User: What chemical problem does a nanobody face on this DUF2019 domain-containing protein from Bacteroides?

Target sequence: METLEKIKVDFEKFAIEQSCAFAEGEGKKTNRFHKKIQLLHKQAKELDCINVFESFLDNKNENVMLWASIFCLEISPKLAWKNLVNLSHSSEPIISLSAKATLDSLRKGR

Starting nanobody, numbered sequentially along the chain: QVQLVESGGGSVQAGGSLRLSCAASGTSGFVPEVGWFRQAPGKEREGVAALIPFNGVAYYADSVKGRFTVSLDNAKNTVYLQMNSLKPEDTALYYCAARGKLTSLEILPSDFDYWGQGTQVTVSA

This is the structural model for those sequences.
Amino acid sequence: METLEKIKVDFEKFAIEQSCAFAEGEGKKTNRFHKKIQLLHKQAKELDCINVFESFLDNKNENVMLWASIFCLEISPKLAWKNLVNLSHSSEPIISLSAKATLDSLRKGR
Amino acid sequence: QVQLVESGGGSVQAGGSLRLSCAASGTSGFVPEVGWFRQAPGKEREGVAALIPFNGVAYYADSVKGRFTVSLDNAKNTVYLQMNSLKPEDTALYYCAARGKLTSLEILPSDFDYWGQGTQVTVSA
């Protein structure tokens, strides 16, 4: 389906671009990509197709993997949790601390 | 540069709820982190909760977890602190703050660069 394939293409693109914008200190651009990624999640949810993000749970890019793991917590909780644990050891603080905070919120009831 | 404006404070009886808002304006937004702090009379300013706008994840001080929730509205560039099951011990001046670098998950005032003016929360027994 063209719409689902566009969601997958845009998701990977926006997640990669978000991490680049963050590394360059582009705060507004970083936040714009956050919003774009969240809109893709909303679209997938409205189409009852959150599972499109499962193909990114083994992606090479850590930010793609981070977002995919967060989105897939409800539908693939064991694999998403395993990915978040691995990401919590990333050498990139924004990735490792985001993953660690996500794991902490799941254990502590928010 | 970012400017932070808190709102939503007020008086409530124990067990009640309040929702605080922190609106950001300026060029930088809330990246990499927004924190909520509070200062009770005669006490040091302490971290309450924080949110990482990069992916919207939030974390909390032990004294408030399960009762307080932080959320982000990207469209309004606003962070919220929903405070439920309020206790008299929660009475304080509440501050929103933002930092330029994320180096740990500790919510320490010395690590934050930009501050709002504060909004008062008063919880009566």

Expert: The site is mostly helical and mixes aromatic and aliphatic side chains with polar and charged ones. A binder has to cover the greasy patches while leaving polar groups a partner or access to water. All structures and binding changes here come from computer prediction, not laboratory measurement. Each step makes swaps in the template, the best design so far, and is compared with it.

User: What comes of F54→R in CDR2 with L105→I in CDR3?

Expert: Predicted binding is far weaker, so the template stays. Binder F54 sits among target Q18, F22, T30, N63 and I94, and binder L105 against target L97, K100 and A101. The variant cannot be placed reliably. Burying arginine's charge is a plausible cost, though neither swap is isolated.

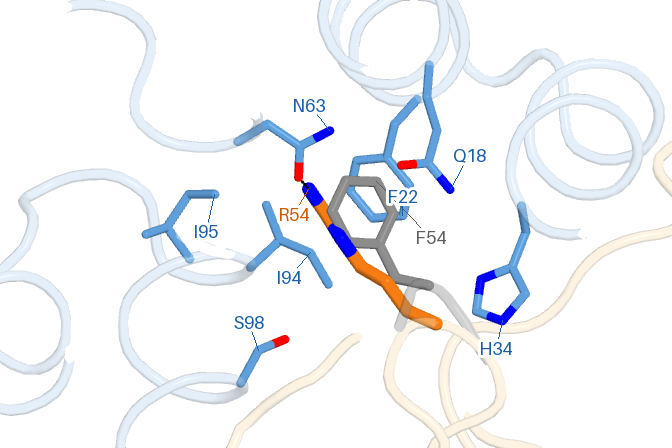
F54→R, with the old side chain gray, the new one orange and target residues, including F22, N63 and I94, blue. Dashes in these pictures mark polar contacts in a single prediction; some don't hold up in repeat predictions, and the text doesn't count them.

User: And G56→D in CDR2 with L102→R in CDR3?

Expert: The pair ranks lower and is dropped. The new aspartate reaches target H34, which glycine only grazes, but arginine gives up leucine's hold on target L97. Binder L105 also leaves L97, while binder I52 moves onto it. Poorer cover of that greasy side chain may explain the loss.

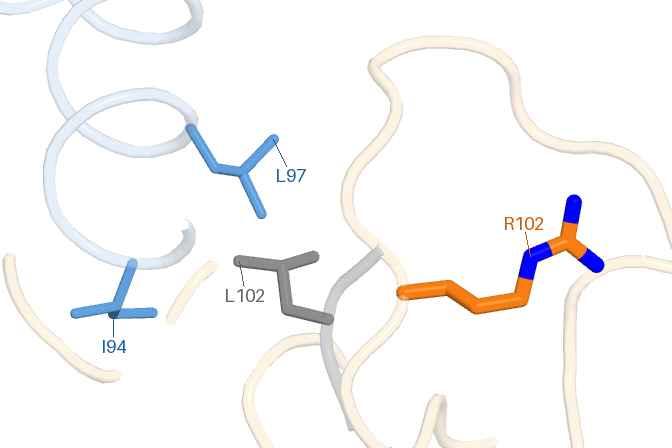
L102→R beside target I94 and L97.

User: How about F54→W with A58→S, both in CDR2?

Expert: This is a large predicted loss, with no dependable bound arrangement. Binder A58 only brushes target S105, whereas binder F54 is closely surrounded, so I suspect the larger indole does not fit. Neither swap is kept.

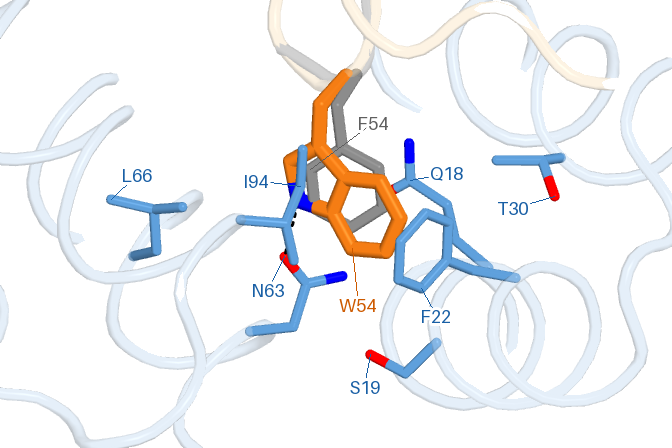
F54→W among target Q18, F22, T30 and I94.

User: What do T27→N and G29→P do in CDR1?

Expert: Predicted affinity is about the same, and the template stands. The old residues skim target K28 and N31, and the new ones find no lasting partner. Binder Y59 gains target A101 while binder P32 loses target F22. Both swapped positions look peripheral.

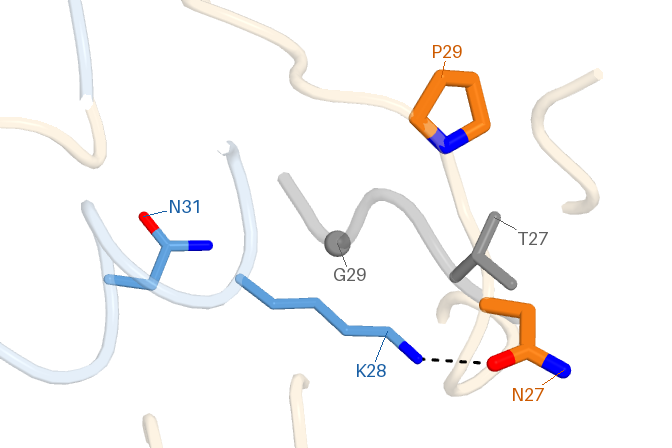
T27→N and G29→P near target K28 and N31.

User: Suppose I52→Y accompanies F54→W in CDR2?

Expert: The design ranks far lower and is set aside. Binder I52 lies loosely beside target I94, L97, S98 and A101. Two enlarged side chains could crowd that helix, but there is no trustworthy complex to check this against. Tryptophan at 54 now appears in two large predicted losses, so tyrosine's share is unclear.

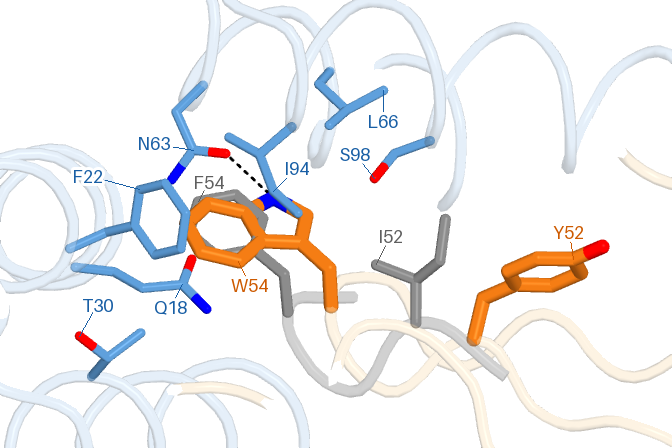
I52→Y and F54→W with target F22, I94 and S98.

User: What about L105→F alone, in CDR3?

Expert: It is computed to be unfavorable, so leucine stays. The ring keeps target K100 and A101 but trades L97 for D104. Exchanging a hydrophobic neighbor for a carboxylate probably suits it poorly, even though binder L102 picks up target I94.

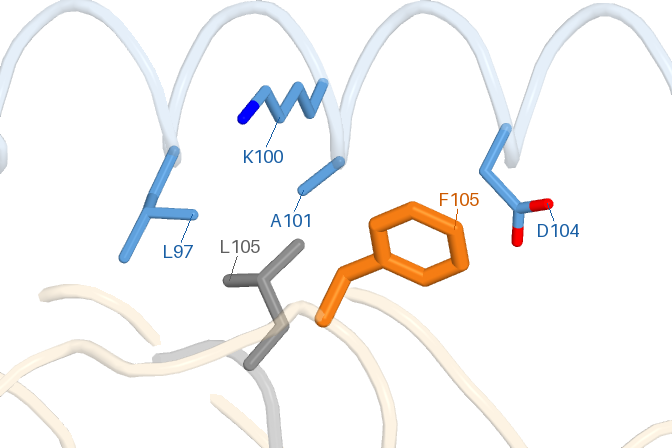
L105→F near target L97, K100, A101 and D104.

User: And V31→T in CDR1?

Expert: Predicted binding is essentially unchanged, and valine remains. Threonine keeps valine's contact with target F22 and loses the one with G27. Its similar branched shape seems to be enough here.

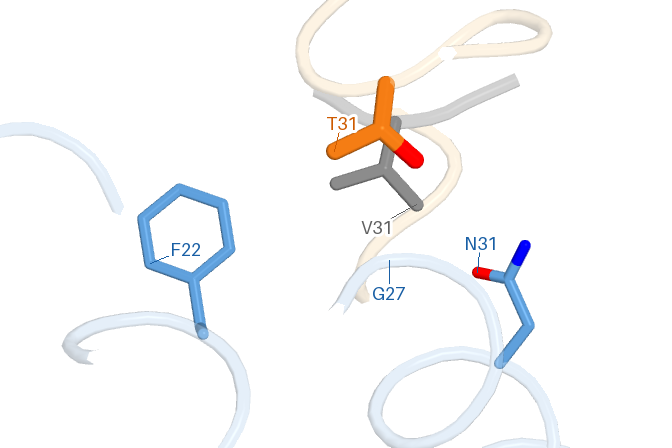
V31→T near target F22, G27 and N31.

User: What follows from G26→W in CDR1 with I52→S in CDR2?

Expert: Predicted affinity is much lower, and both are discarded. Binder G26 is only just within reach of target K28, and the variant has no reliable placement to inspect. Serine may leave a gap beside target I94 and L97, or tryptophan may distort a loop that needs glycine's flexibility.

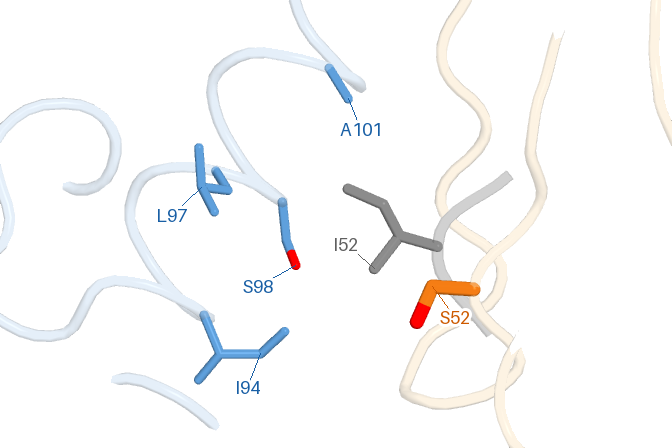
I52→S beside target I94, L97, S98 and A101.

User: How does N55→Y in CDR2 fare?

Expert: Predicted binding is stronger, and this becomes the template. Asparagine touches target W67 and I70. Tyrosine keeps both, adds target L66 and S98, and hydrogen-bonds to target N63. A ring with a polar tip appears well matched to this mixed surface. Nearby, binder I52 settles on target S98, binder Y59 on target A101, and binder F54 gains a backbone hydrogen bond with target H34.

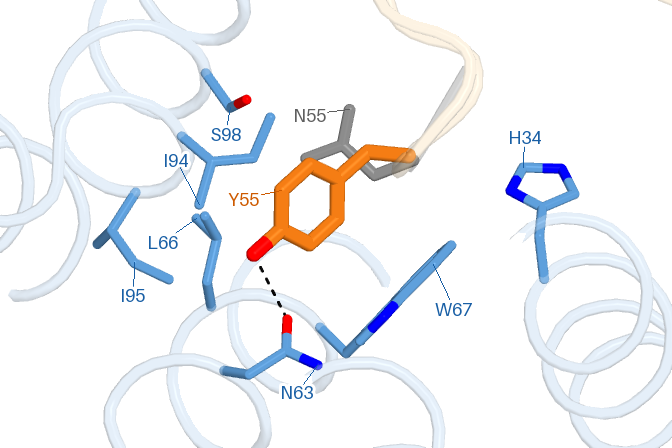
N55→Y among target N63, L66, W67 and S98.

User: What does F30→Y in CDR1 do?

Expert: It ranks about level with the template and is not adopted. Phenylalanine hardly meets target N31, while tyrosine rests on target F22, G27 and T30. The contacts do not explain why this broader footprint brings no predicted gain.

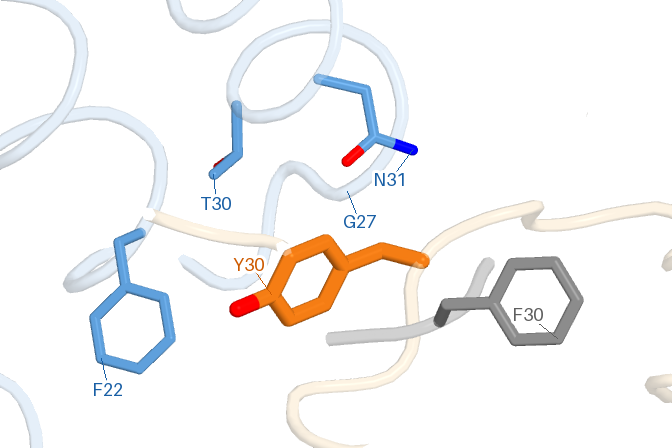
F30→Y near target F22, G27, T30 and N31.

User: And F54→L with Y55→W, both in CDR2?

Expert: The combination is computed to be strongly unfavorable, so the template holds. Leucine keeps target Q18, F22 and I94 but loses T30, N63 and the backbone hydrogen bond to Q18. Tryptophan retains tyrosine's partners and adds target I94 and I95, while binder K65 in the framework loses its salt bridge to target D104. The bulkier ring may push its neighbors out of position, though the two effects are not separated.

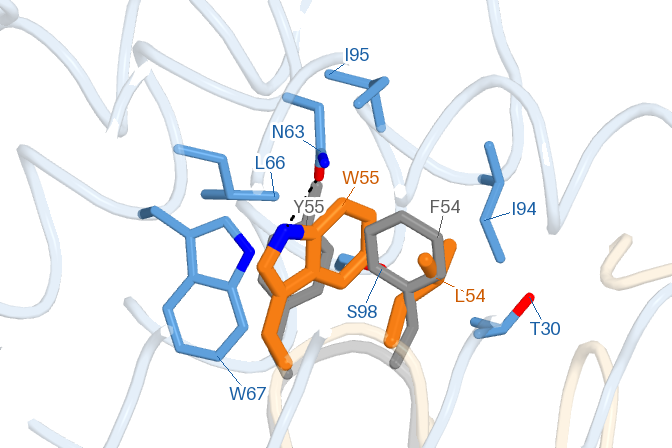
Y55→W and F54→L with target N63, W67, I94 and I95.

User: What if F30→Y in CDR1 comes with P53→T in CDR2?

Expert: That is a predicted gain, and both swaps enter the template. Tyrosine lies against target G27, T30 and N31, and threonine keeps proline's backbone hydrogen bond to target H34. Since F30→Y alone makes little difference, threonine seems to matter, by itself or with tyrosine. Removing proline's constraint might relax CDR2, but the contacts do not show it.

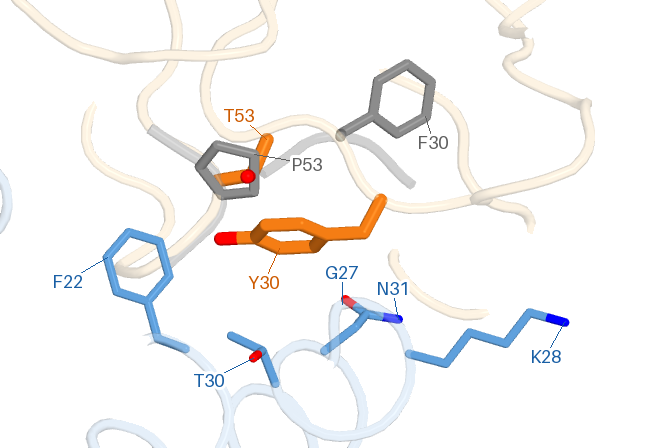
F30→Y and P53→T with target G27, T30 and N31.

User: How do Y55→L and G56→V in CDR2 turn out?

Expert: Predicted binding is much weaker, and neither is kept. Leucine still meets target L66, W67, I70 and S98 but loses N63 and its hydrogen bond. Valine presses on target H34, while binder T53 and F54 both lose their backbone hydrogen bonds to that histidine, and binder I52 leaves target S98. The missing hydroxyl and a side chain where glycine sat could both contribute.

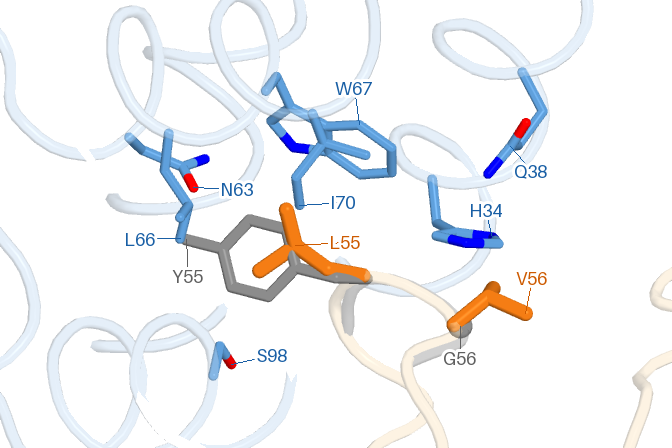
Y55→L and G56→V near target H34, N63, W67 and I70.

User: What about V57→I in CDR2?

Expert: Predicted affinity hardly moves, so valine stays. The longer side chain shifts from target A101 and T102 to I70 and S98. Binder Y59 loses target A101, and binder K65 loses its salt bridge to target D104. The new packing may roughly offset what goes.

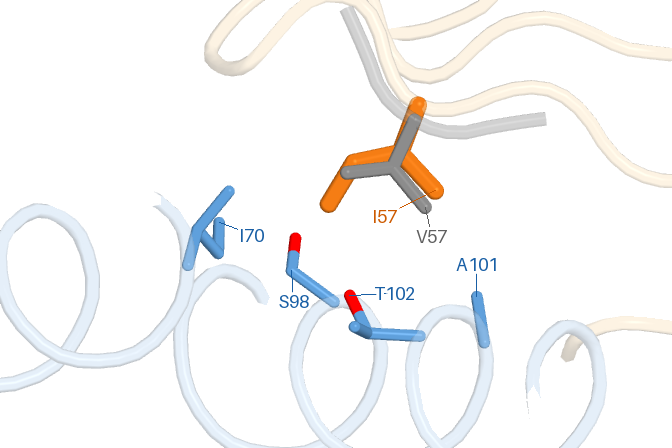
V57→I among target I70, S98, A101 and T102.

User: And Y30→F in CDR1 with F54→L in CDR2?

Expert: The pair is computed to be about neutral, leaving the template as it is. Binder position 30 largely withdraws, while binder V31 and P32 take up target F22. Leucine holds target Q18, F22, T30 and I94, though it loses N63 and the backbone hydrogen bond to H34. A smaller hydrophobe thus seems tolerable at 54 here, which casts suspicion on Y55→W in the earlier pairing.

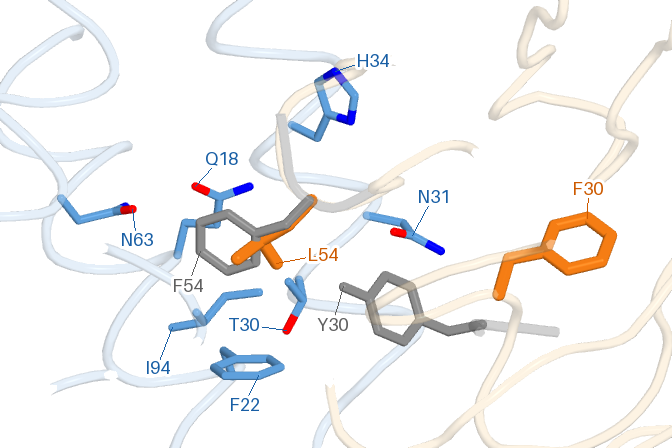
F54→L and Y30→F with target Q18, F22, T30 and I94.

User: What comes of P32→K in CDR1 with G100→Q in CDR3?

Expert: The design ranks higher and becomes the template. Proline has no stable partner, whereas lysine lies against target F22, and binder N74 in the framework now meets target H34. Lysine's long chain and positive charge can both suit an aromatic ring. Binder position 100 has no lasting contact before or after, but glutamine could shape CDR3, so neither swap gets sole credit.

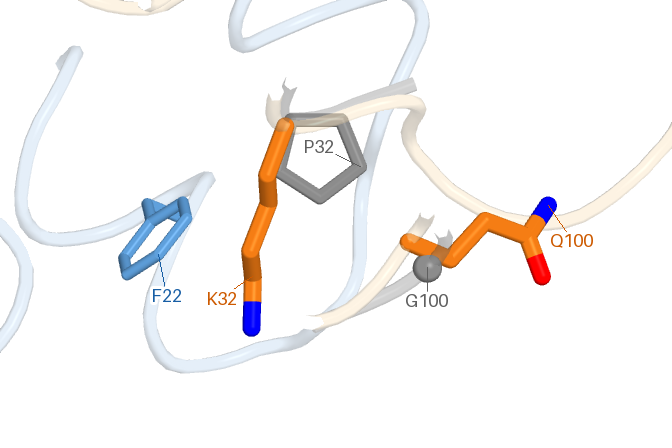
P32→K and G100→Q with target F22.

User: How about I52→T in CDR2 with S104→D in CDR3?

Expert: It is a large predicted loss, and both are dropped. In the template, binder I52 rests on target S98 and binder S104 grazes target L97; the variant yields no credible complex. Both swaps add polarity beside a largely hydrophobic stretch of helix, which may be costly.

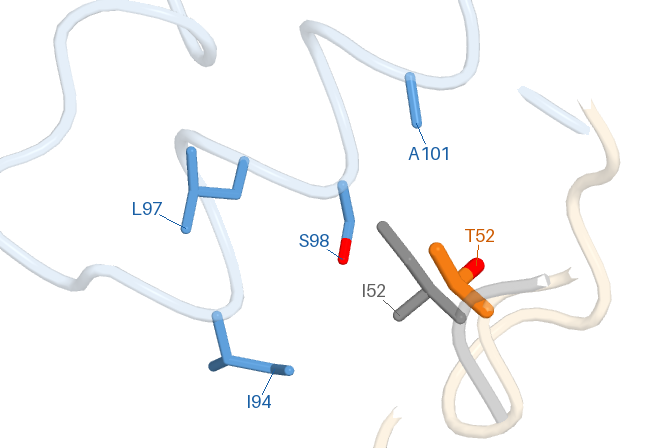
I52→T beside target I94, L97, S98 and A101.

User: And A58→P in CDR2?

Expert: It ranks about the same, and alanine stays. Alanine lightly brushes target A101 and S105, and proline only A101, so little seems to depend on this side chain.

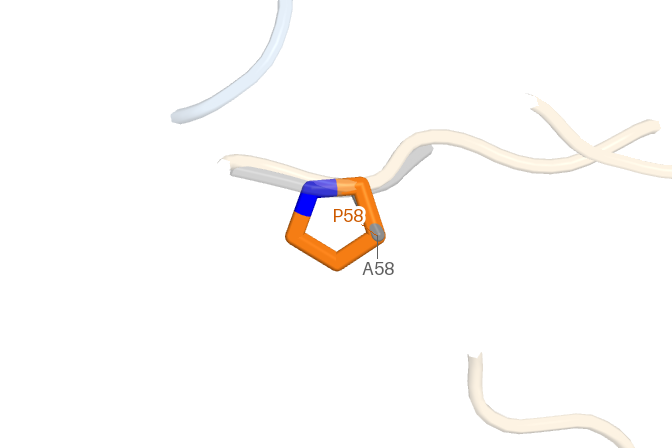
A58→P, with no target residue close enough to be drawn.

User: Which design is best overall?

Expert: The one carrying F30→Y, P32→K, P53→T, N55→Y and G100→Q. It ranks far higher than the start, and its interface is predicted with confidence.

Final nanobody: QVQLVESGGGSVQAGGSLRLSCAASGTSGYVKEVGWFRQAPGKEREGVAALITFYGVAYYADSVKGRFTVSLDNAKNTVYLQMNSLKPEDTALYYCAARQKLTSLEILPSDFDYWGQGTQVTVSA

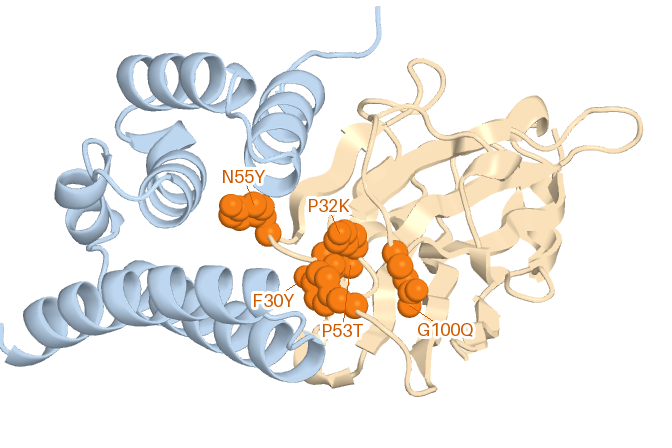
The final complex, with the target pale blue, the binder pale orange and side chains that differ from the start as orange spheres.

User: So what does this target want from a binder?

Expert: The predictions favor an interface centered on CDR2. Binder position 55 prefers tyrosine, covering target L66, W67 and I70 while hydrogen-bonding to N63. Binder 54 suits a moderate hydrophobe, phenylalanine or possibly leucine, against target F22 and I94. Binder I52 and G56 look worth keeping, as do the loop's backbone hydrogen bonds to target H34.

Around that core, the predictions favor binder leucines 102 and 105 over target L97, and the binder pairs Y30 with T53 and K32 with Q100. Binder K65 adds a salt bridge to target D104.

They disfavor designs with arginine or tryptophan at binder 54, leucine or tryptophan at 55, polar or aromatic residues at 52, aspartate or valine at 56, or new charges near target L97, although all that evidence comes from paired swaps. Phenylalanine at binder 105 is a predicted loss on its own.